# Nanobody designs against a DUF1885 protein

The target is the DUF1885 domain-containing protein from Pontibacillus yanchengensis.

Target sequence: MSESAYITLVDQSKHQTITLKEIEEILEMYQLICQKTGAQLGWDYHSSSFPYNVEEIQLENTSFLLLRGNNEKYSYILMGVQTNLSNEDKNCVIQITLPNGYTQGDKNKAIEFSKYITTQVEGELILFNKRKMYFYKR

Starting nanobody, numbered sequentially along the chain: QVQLQESGGGLVQAGGSLRLSCAASGSTSGIVEMGWYRQAPGKEREFVAAIFVDGSTNYADSVKGRFTISRDNAKNTVYLQMNSLKPEDTAVYYCAVLKLGPNTVDYWGQGTQVTVSS

The two are predicted to dock like this:
């Protein structure tokens, strides 16, 4: 069964909307930080910290980021921005999805990426285990 | 909406083979993954195999080397070839698809019974 984590942009968040390009930029910053950490520690930290190639995929009426694993330990992570079609409107939501064939490596990384992205957007995170976390300033 | 129709289940002796099929119909654009789960009585539904839109496959350890997933994109149909069947493979087998859209969601079939006698 696929699993999803949700990052909600709330009134207290840095911004109330986000694009896939902005999510890509956040992931690029994650990679730069991991490179710097690896260099300081003398470990090959960056090759294991982001084991994906990022692609933007356009399907018919929607687009999403595909994080394609670059070795046998990693398969796919999907990231999309929900368009709210209900009267509720307002909150932009980033949905991070583990496809049905996901690996434990994918799940561990998706948790890390979910927390990092939520920190950067100062949002509200619902993890795969349904735990809520808040990253906006109070 | 996506409708899923499974077929090919039945009763087979241990060591035998079965081929399951699942046809997807309705709003099938945006399907990025098709796969199979199974549920034995009193147990949780467990992953069996999946095939992603790029043709790559993943298998549960318990079925690797015995089961093969494949698909026919023209027919929006996924297949599970099950060889060297064991009594512990007895379960209801469910087809599932992952569809992208405003929300990414799974759709599920009704299930087909596979019974492996010893």

All structures and binding effects described here come from computational prediction, and none from experiment.

## 1. L98I and N103S

In the binder's CDR3, Leu98 rests against target Pro99 and Asn103 hydrogen-bonds to target Gln82. With L98I and N103S, the modelled interface deteriorates, so the starting nanobody remains the parent sequence. No reliable pose emerges. Isoleucine may fit the proline less well, or serine may be too short to reach the glutamine.

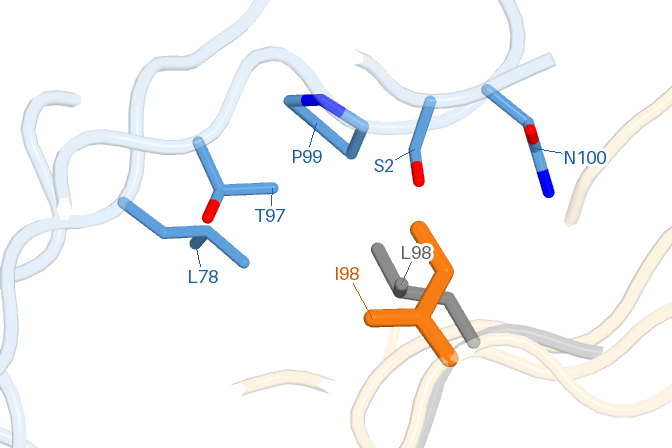
L98I near target Thr97, Pro99 and Asn100, with the old side chain gray, the new one orange and target residues blue. Only one of the repeated predictions is pictured each time, with dashes for its possible hydrogen bonds; the description keeps to bonds found in a majority of the models.

## 2. N58D and D106T

Binder Asn58, in CDR2, hydrogen-bonds to target Ser75 and the Gly101 backbone, while Asp106, in CDR3, bonds to target Ser2 and Asn100. The modelled interface deteriorates sharply after N58D and D106T. The binder cannot be placed with confidence. Losing the amide donor at 58 or the carboxylate at 106 could each disrupt these bonds.

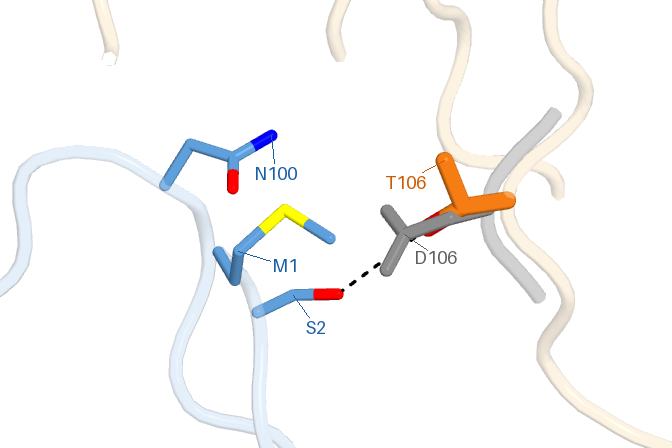
D106T beside target Met1, Ser2 and Asn100.

## 3. S56T and G101A

S56T replaces a CDR2 serine that hydrogen-bonds to target Tyr76, and G101A replaces a CDR3 glycine that grazes target Thr62. The modelled interface holds about level, and the parent sequence stays.

Thr56 bonds to target Arg68 and lies against Tyr76, while Ala101 still only brushes Thr62. Elsewhere, binder Asn58 loses its bond to target Gly101, and binder Leu100 leaves target Leu59. Gains and losses may cancel.

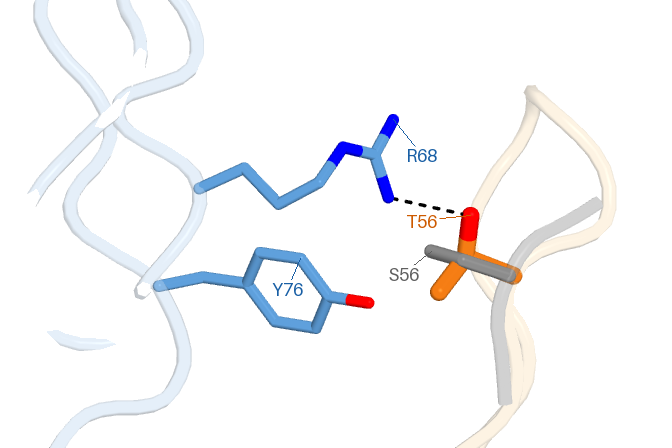
S56T near target Arg68 and Tyr76, with the old binder laid onto the new pose.

## 4. S29T and E33Y

Both swaps fall in CDR1, where Ser29 hydrogen-bonds to target Glu60, and Glu33 touches target Pro99 and bonds to Asn100 and Gly101 in the same loop. S29T with E33Y brings a large deterioration of the modelled interface. There is no dependable pose to inspect. Tyrosine may be too bulky against that loop, though the threonine could contribute.

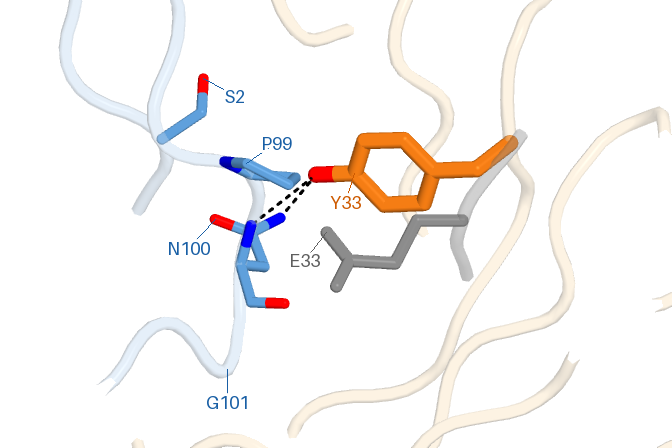
E33Y beside target Pro99, Asn100 and Gly101.

## 5. G30E and D54A

Gly30, in CDR1, hardly reaches target Leu59. Asp54, in CDR2, forms a salt bridge with target Arg68 and a hydrogen bond to Tyr76. G30E and D54A leave the modelled interface essentially unchanged, and neither is kept.

Glu30 contacts target Leu59 and bonds to Asn61, and binder Val32 also meets Leu59. Ala54 has no lasting partner, and binder Ser56 loses its bond to Tyr76. Either the CDR1 gains compensate, or the salt bridge is worth little.

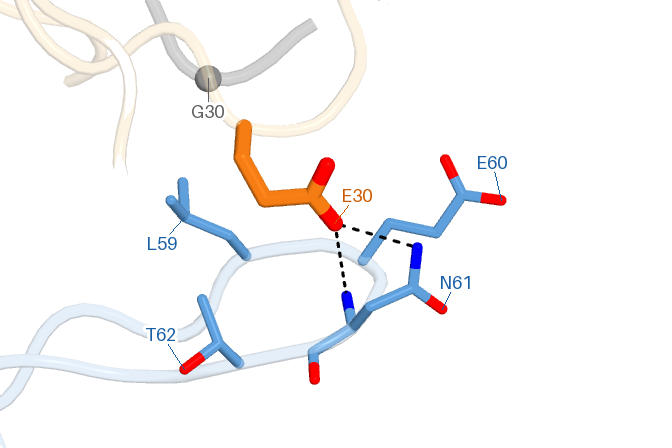
G30E alongside target Leu59, Glu60, Asn61 and Thr62.

## 6. G101Q and T104A

In CDR3, Gly101 skims target Thr62, while Thr104 sits against target Thr97 and bonds through its backbone to Gln95. With G101Q and T104A the modelled interface improves, and this design becomes the parent sequence.

Ala104 keeps both contacts, so neither requires threonine's hydroxyl, and Gln101 finds no steady partner. Binder Phe52 gains target Leu78 as binder Leu100 loses Leu59. The nanobody may settle a little differently, but the contacts do not clearly explain the gain.

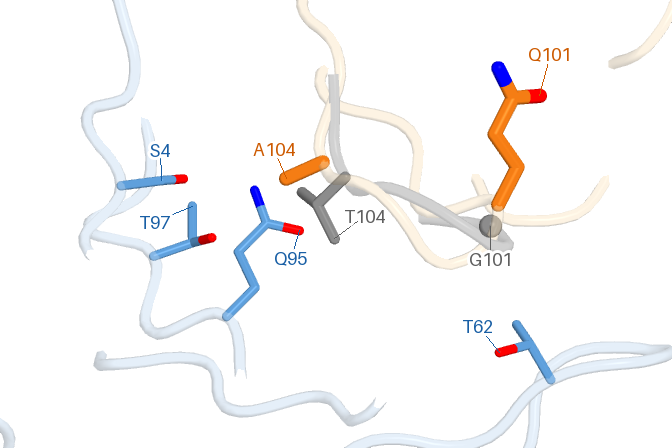
T104A and G101Q with target Ser4, Thr62, Gln95 and Thr97.

## 7. S56V

S56V removes the CDR2 hydroxyl that hydrogen-bonds to target Tyr76. The modelled interface is much the same, and the serine stays. Valine lies against the tyrosine instead, suggesting that a small nonpolar contact can stand in for this bond.

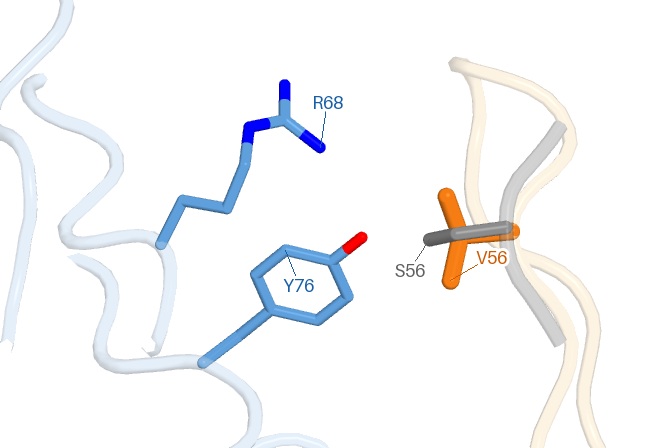
S56V next to target Arg68 and Tyr76.

## 8. S56R and L98K

S56R and L98K put positive charges where binder Ser56 bonds to target Tyr76 and binder Leu98 touches target Ser2 and Pro99. The modelled interface deteriorates severely. No trustworthy pose results. Lysine may bury a charge where leucine provides nonpolar contact, and arginine may crowd or repel target Arg68.

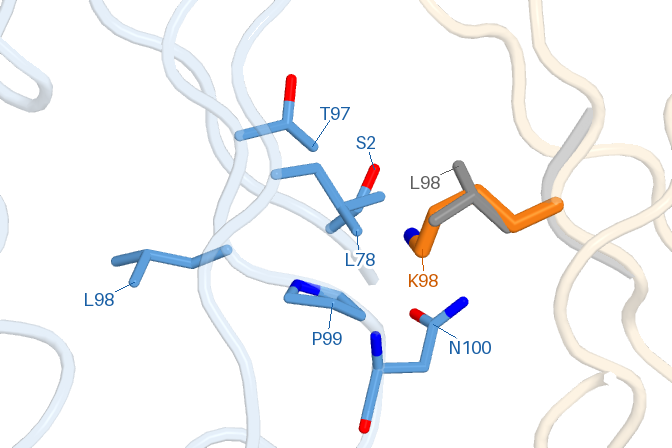
L98K near target Ser2, Pro99 and Asn100, with the variant laid onto the earlier design's pose.

## 9. E33Q and A104P

E33Q neutralizes the CDR1 glutamate that touches target Pro99 and bonds to Asn100. A104P replaces the CDR3 alanine that contacts target Thr97 and makes a backbone bond to Gln95. The modelled interface improves greatly, and both swaps enter the parent sequence.

Gln33 still bonds to the side chain and backbone of target Asn100. Pro104 gives up the backbone bond and nestles against target Ser4 and Gln95. In CDR2, Val53 gains target Leu59 and Phe64, and Asp54 gains target Ile57, although Ser56 loses its bond to Tyr76. A neutral amide may cost less to bury, and proline may stiffen CDR3, but their contributions cannot be separated.

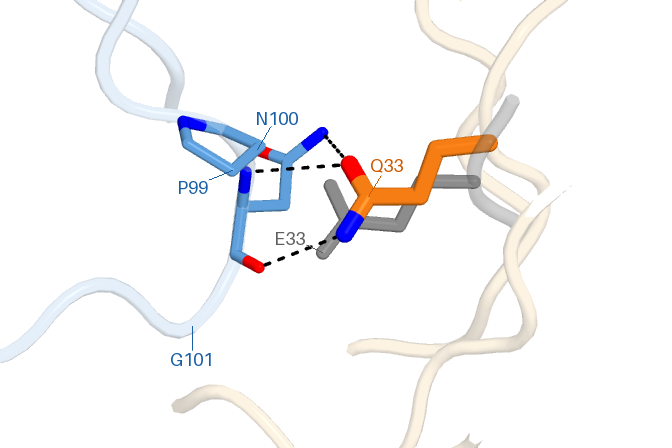
E33Q facing target Pro99, Asn100 and Gly101.

## 10. Q101N and P104T

In the parent sequence's CDR3, Gln101 now touches target Thr62, and Pro104 meets target Ser4 and Gln95. Under Q101N and P104T, the modelled interface deteriorates.

Asn101 makes no persistent contact. Thr104 restores the backbone bond to Gln95 and adds side-chain bonds to target Gln95 and Thr97. However, binder Thr57 loses its backbone bond to target Tyr76, and binder Leu98 and Leu100 part from target Ser2 and Thr97, respectively. The extra hydrogen bonds apparently do not repay a looser fit elsewhere.

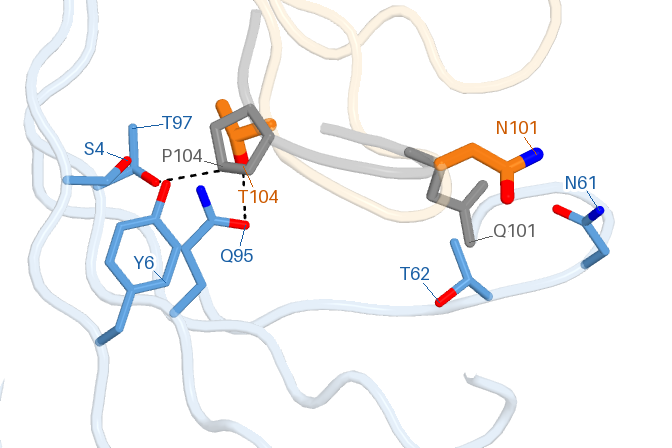
P104T and Q101N with target Ser4, Thr62, Gln95 and Thr97.

## 11. Q101S and P104L

Q101S shortens the binder side chain on target Thr62, and P104L replaces the ring against target Ser4 and Gln95. A steep deterioration of the modelled interface follows.

Ser101 has no stable contact, while Leu104 reaches target Leu78 and Thr97 and makes the backbone bond to Gln95. Binder Ser56 and Leu100 gain contacts, but CDR2 residues Phe52, Val53 and Asp54 lose target Leu66, Phe64 and Ile57, respectively. The larger leucine may tilt CDR2 off this hydrophobic patch, though the serine may share responsibility.

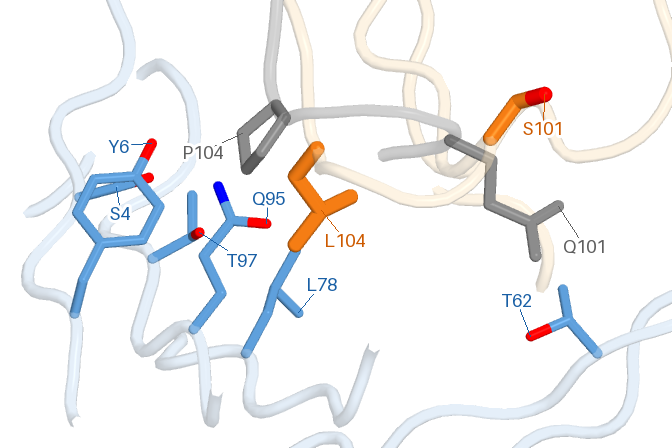
P104L and Q101S with target Thr62, Leu78, Gln95 and Thr97.

## 12. Q33Y and S56N

Binder Gln33 hydrogen-bonds to target Asn100, and binder Ser56 now bonds to target Arg68 while touching Tyr76. The modelled interface deteriorates heavily with Q33Y and S56N. The pose is too uncertain to read. Both designs carrying Tyr33 end this way, which suggests crowding at the target loop, although neither tests it alone.

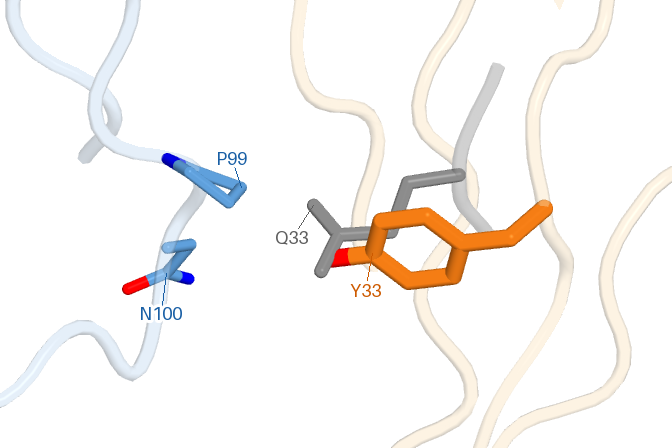
Q33Y beside target Pro99 and Asn100.

## 13. F52M and D54H

In CDR2, Phe52 spans target Leu66, Tyr76, Leu78 and Pro99. Binder Asp54 touches target Ile57 and pairs with Arg68, but also sits near the negative Glu55. F52M and D54H make little difference to the modelled interface and are not carried forward.

Met52 retains only Tyr76 and Leu78, while His54 contacts Ile57 and Leu66. Relief from charge repulsion may offset the lost salt bridge and the methionine's narrower coverage.

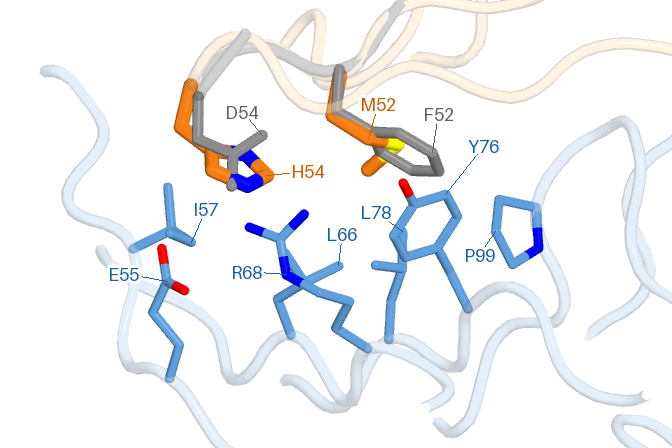
F52M and D54H among target Glu55, Ile57, Leu66, Arg68, Tyr76 and Leu78.

## 14. I31S and S56Y

Ile31, in CDR1, makes only glancing contact with target Leu59, and binder Ser56 sits by target Arg68 and Tyr76. With I31S and S56Y, the modelled interface deteriorates drastically. No convincing pose appears. Tyrosine may overfill a site that accepts threonine and valine, or Ile31 may help shape its own loop.

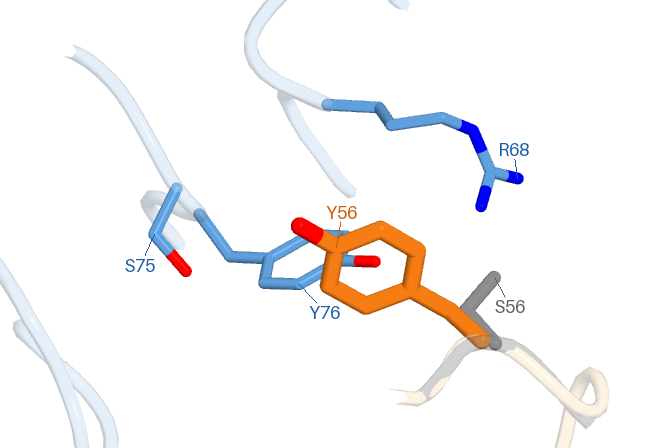
S56Y near target Arg68, Ser75 and Tyr76, with the variant laid onto the earlier design's pose.

## 15. D54N

D54N removes the charge from the CDR2 aspartate that touches target Ile57, pairs with Arg68 and lies close to Glu55. The modelled interface improves, and the swap is kept.

Asn54 stays against Ile57 and trades the salt bridge for a hydrogen bond to Glu55. Turning a repelling neighbor into a partner probably explains the gain. Alanine and histidine also remove the negative charge but make no such bond, consistent with their paired designs showing no net benefit.

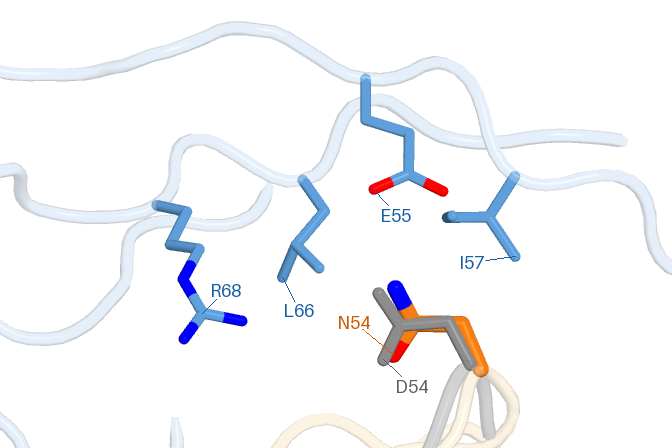
D54N among target Glu55, Ile57, Leu66 and Arg68.

## What the predictions favor

The best design carries E33Q, D54N, G101Q and T104P, the last by way of alanine. Its interface is confidently predicted and greatly improved over the start.

Final sequence: QVQLQESGGGLVQAGGSLRLSCAASGSTSGIVQMGWYRQAPGKEREFVAAIFVNGSTNYADSVKGRFTISRDNAKNTVYLQMNSLKPEDTAVYYCAVLKLQPNPVDYWGQGTQVTVSS

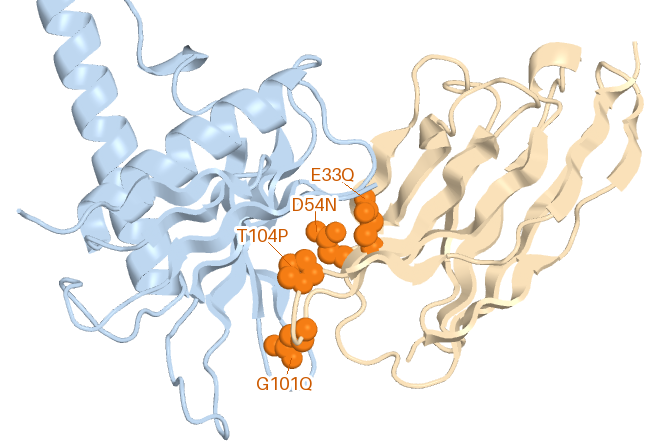
The final complex, with the target pale blue, the binder pale orange and side chains that differ from the start as orange spheres.

Around target Asn100, the predictions favor hydrogen-bonding partners: binder Gln33, Tyr37, Asn58 and Asp106. Nonpolar side chains flank them, with binder Phe47 on target Asn100 and Gly101, Leu98 on target Pro99, and Trp108 on target Met1. The target's hydrophobic patch, including Leu59, Phe64, Leu66 and Leu78, is covered by binder Val32, Phe52, Val53 and Leu100. Many of these positions are never varied, so their roles rest on modelled contacts alone.

The clearest single preference is a neutral amide at binder position 54, facing target Glu55. Gln33 and Pro104 are favored as a pair, position 56 accepts serine, threonine or valine, and the separate value of Gln101 is unknown.

The predictions disfavor designs with tyrosine at 33, larger side chains at 56, leucine at 104, or replacements for Leu98 or the Asn58 and Asp106 pair, though each warning comes from paired swaps. Overall, they favor preserving the fit across CDR2 and CDR3 over adding local hydrogen bonds.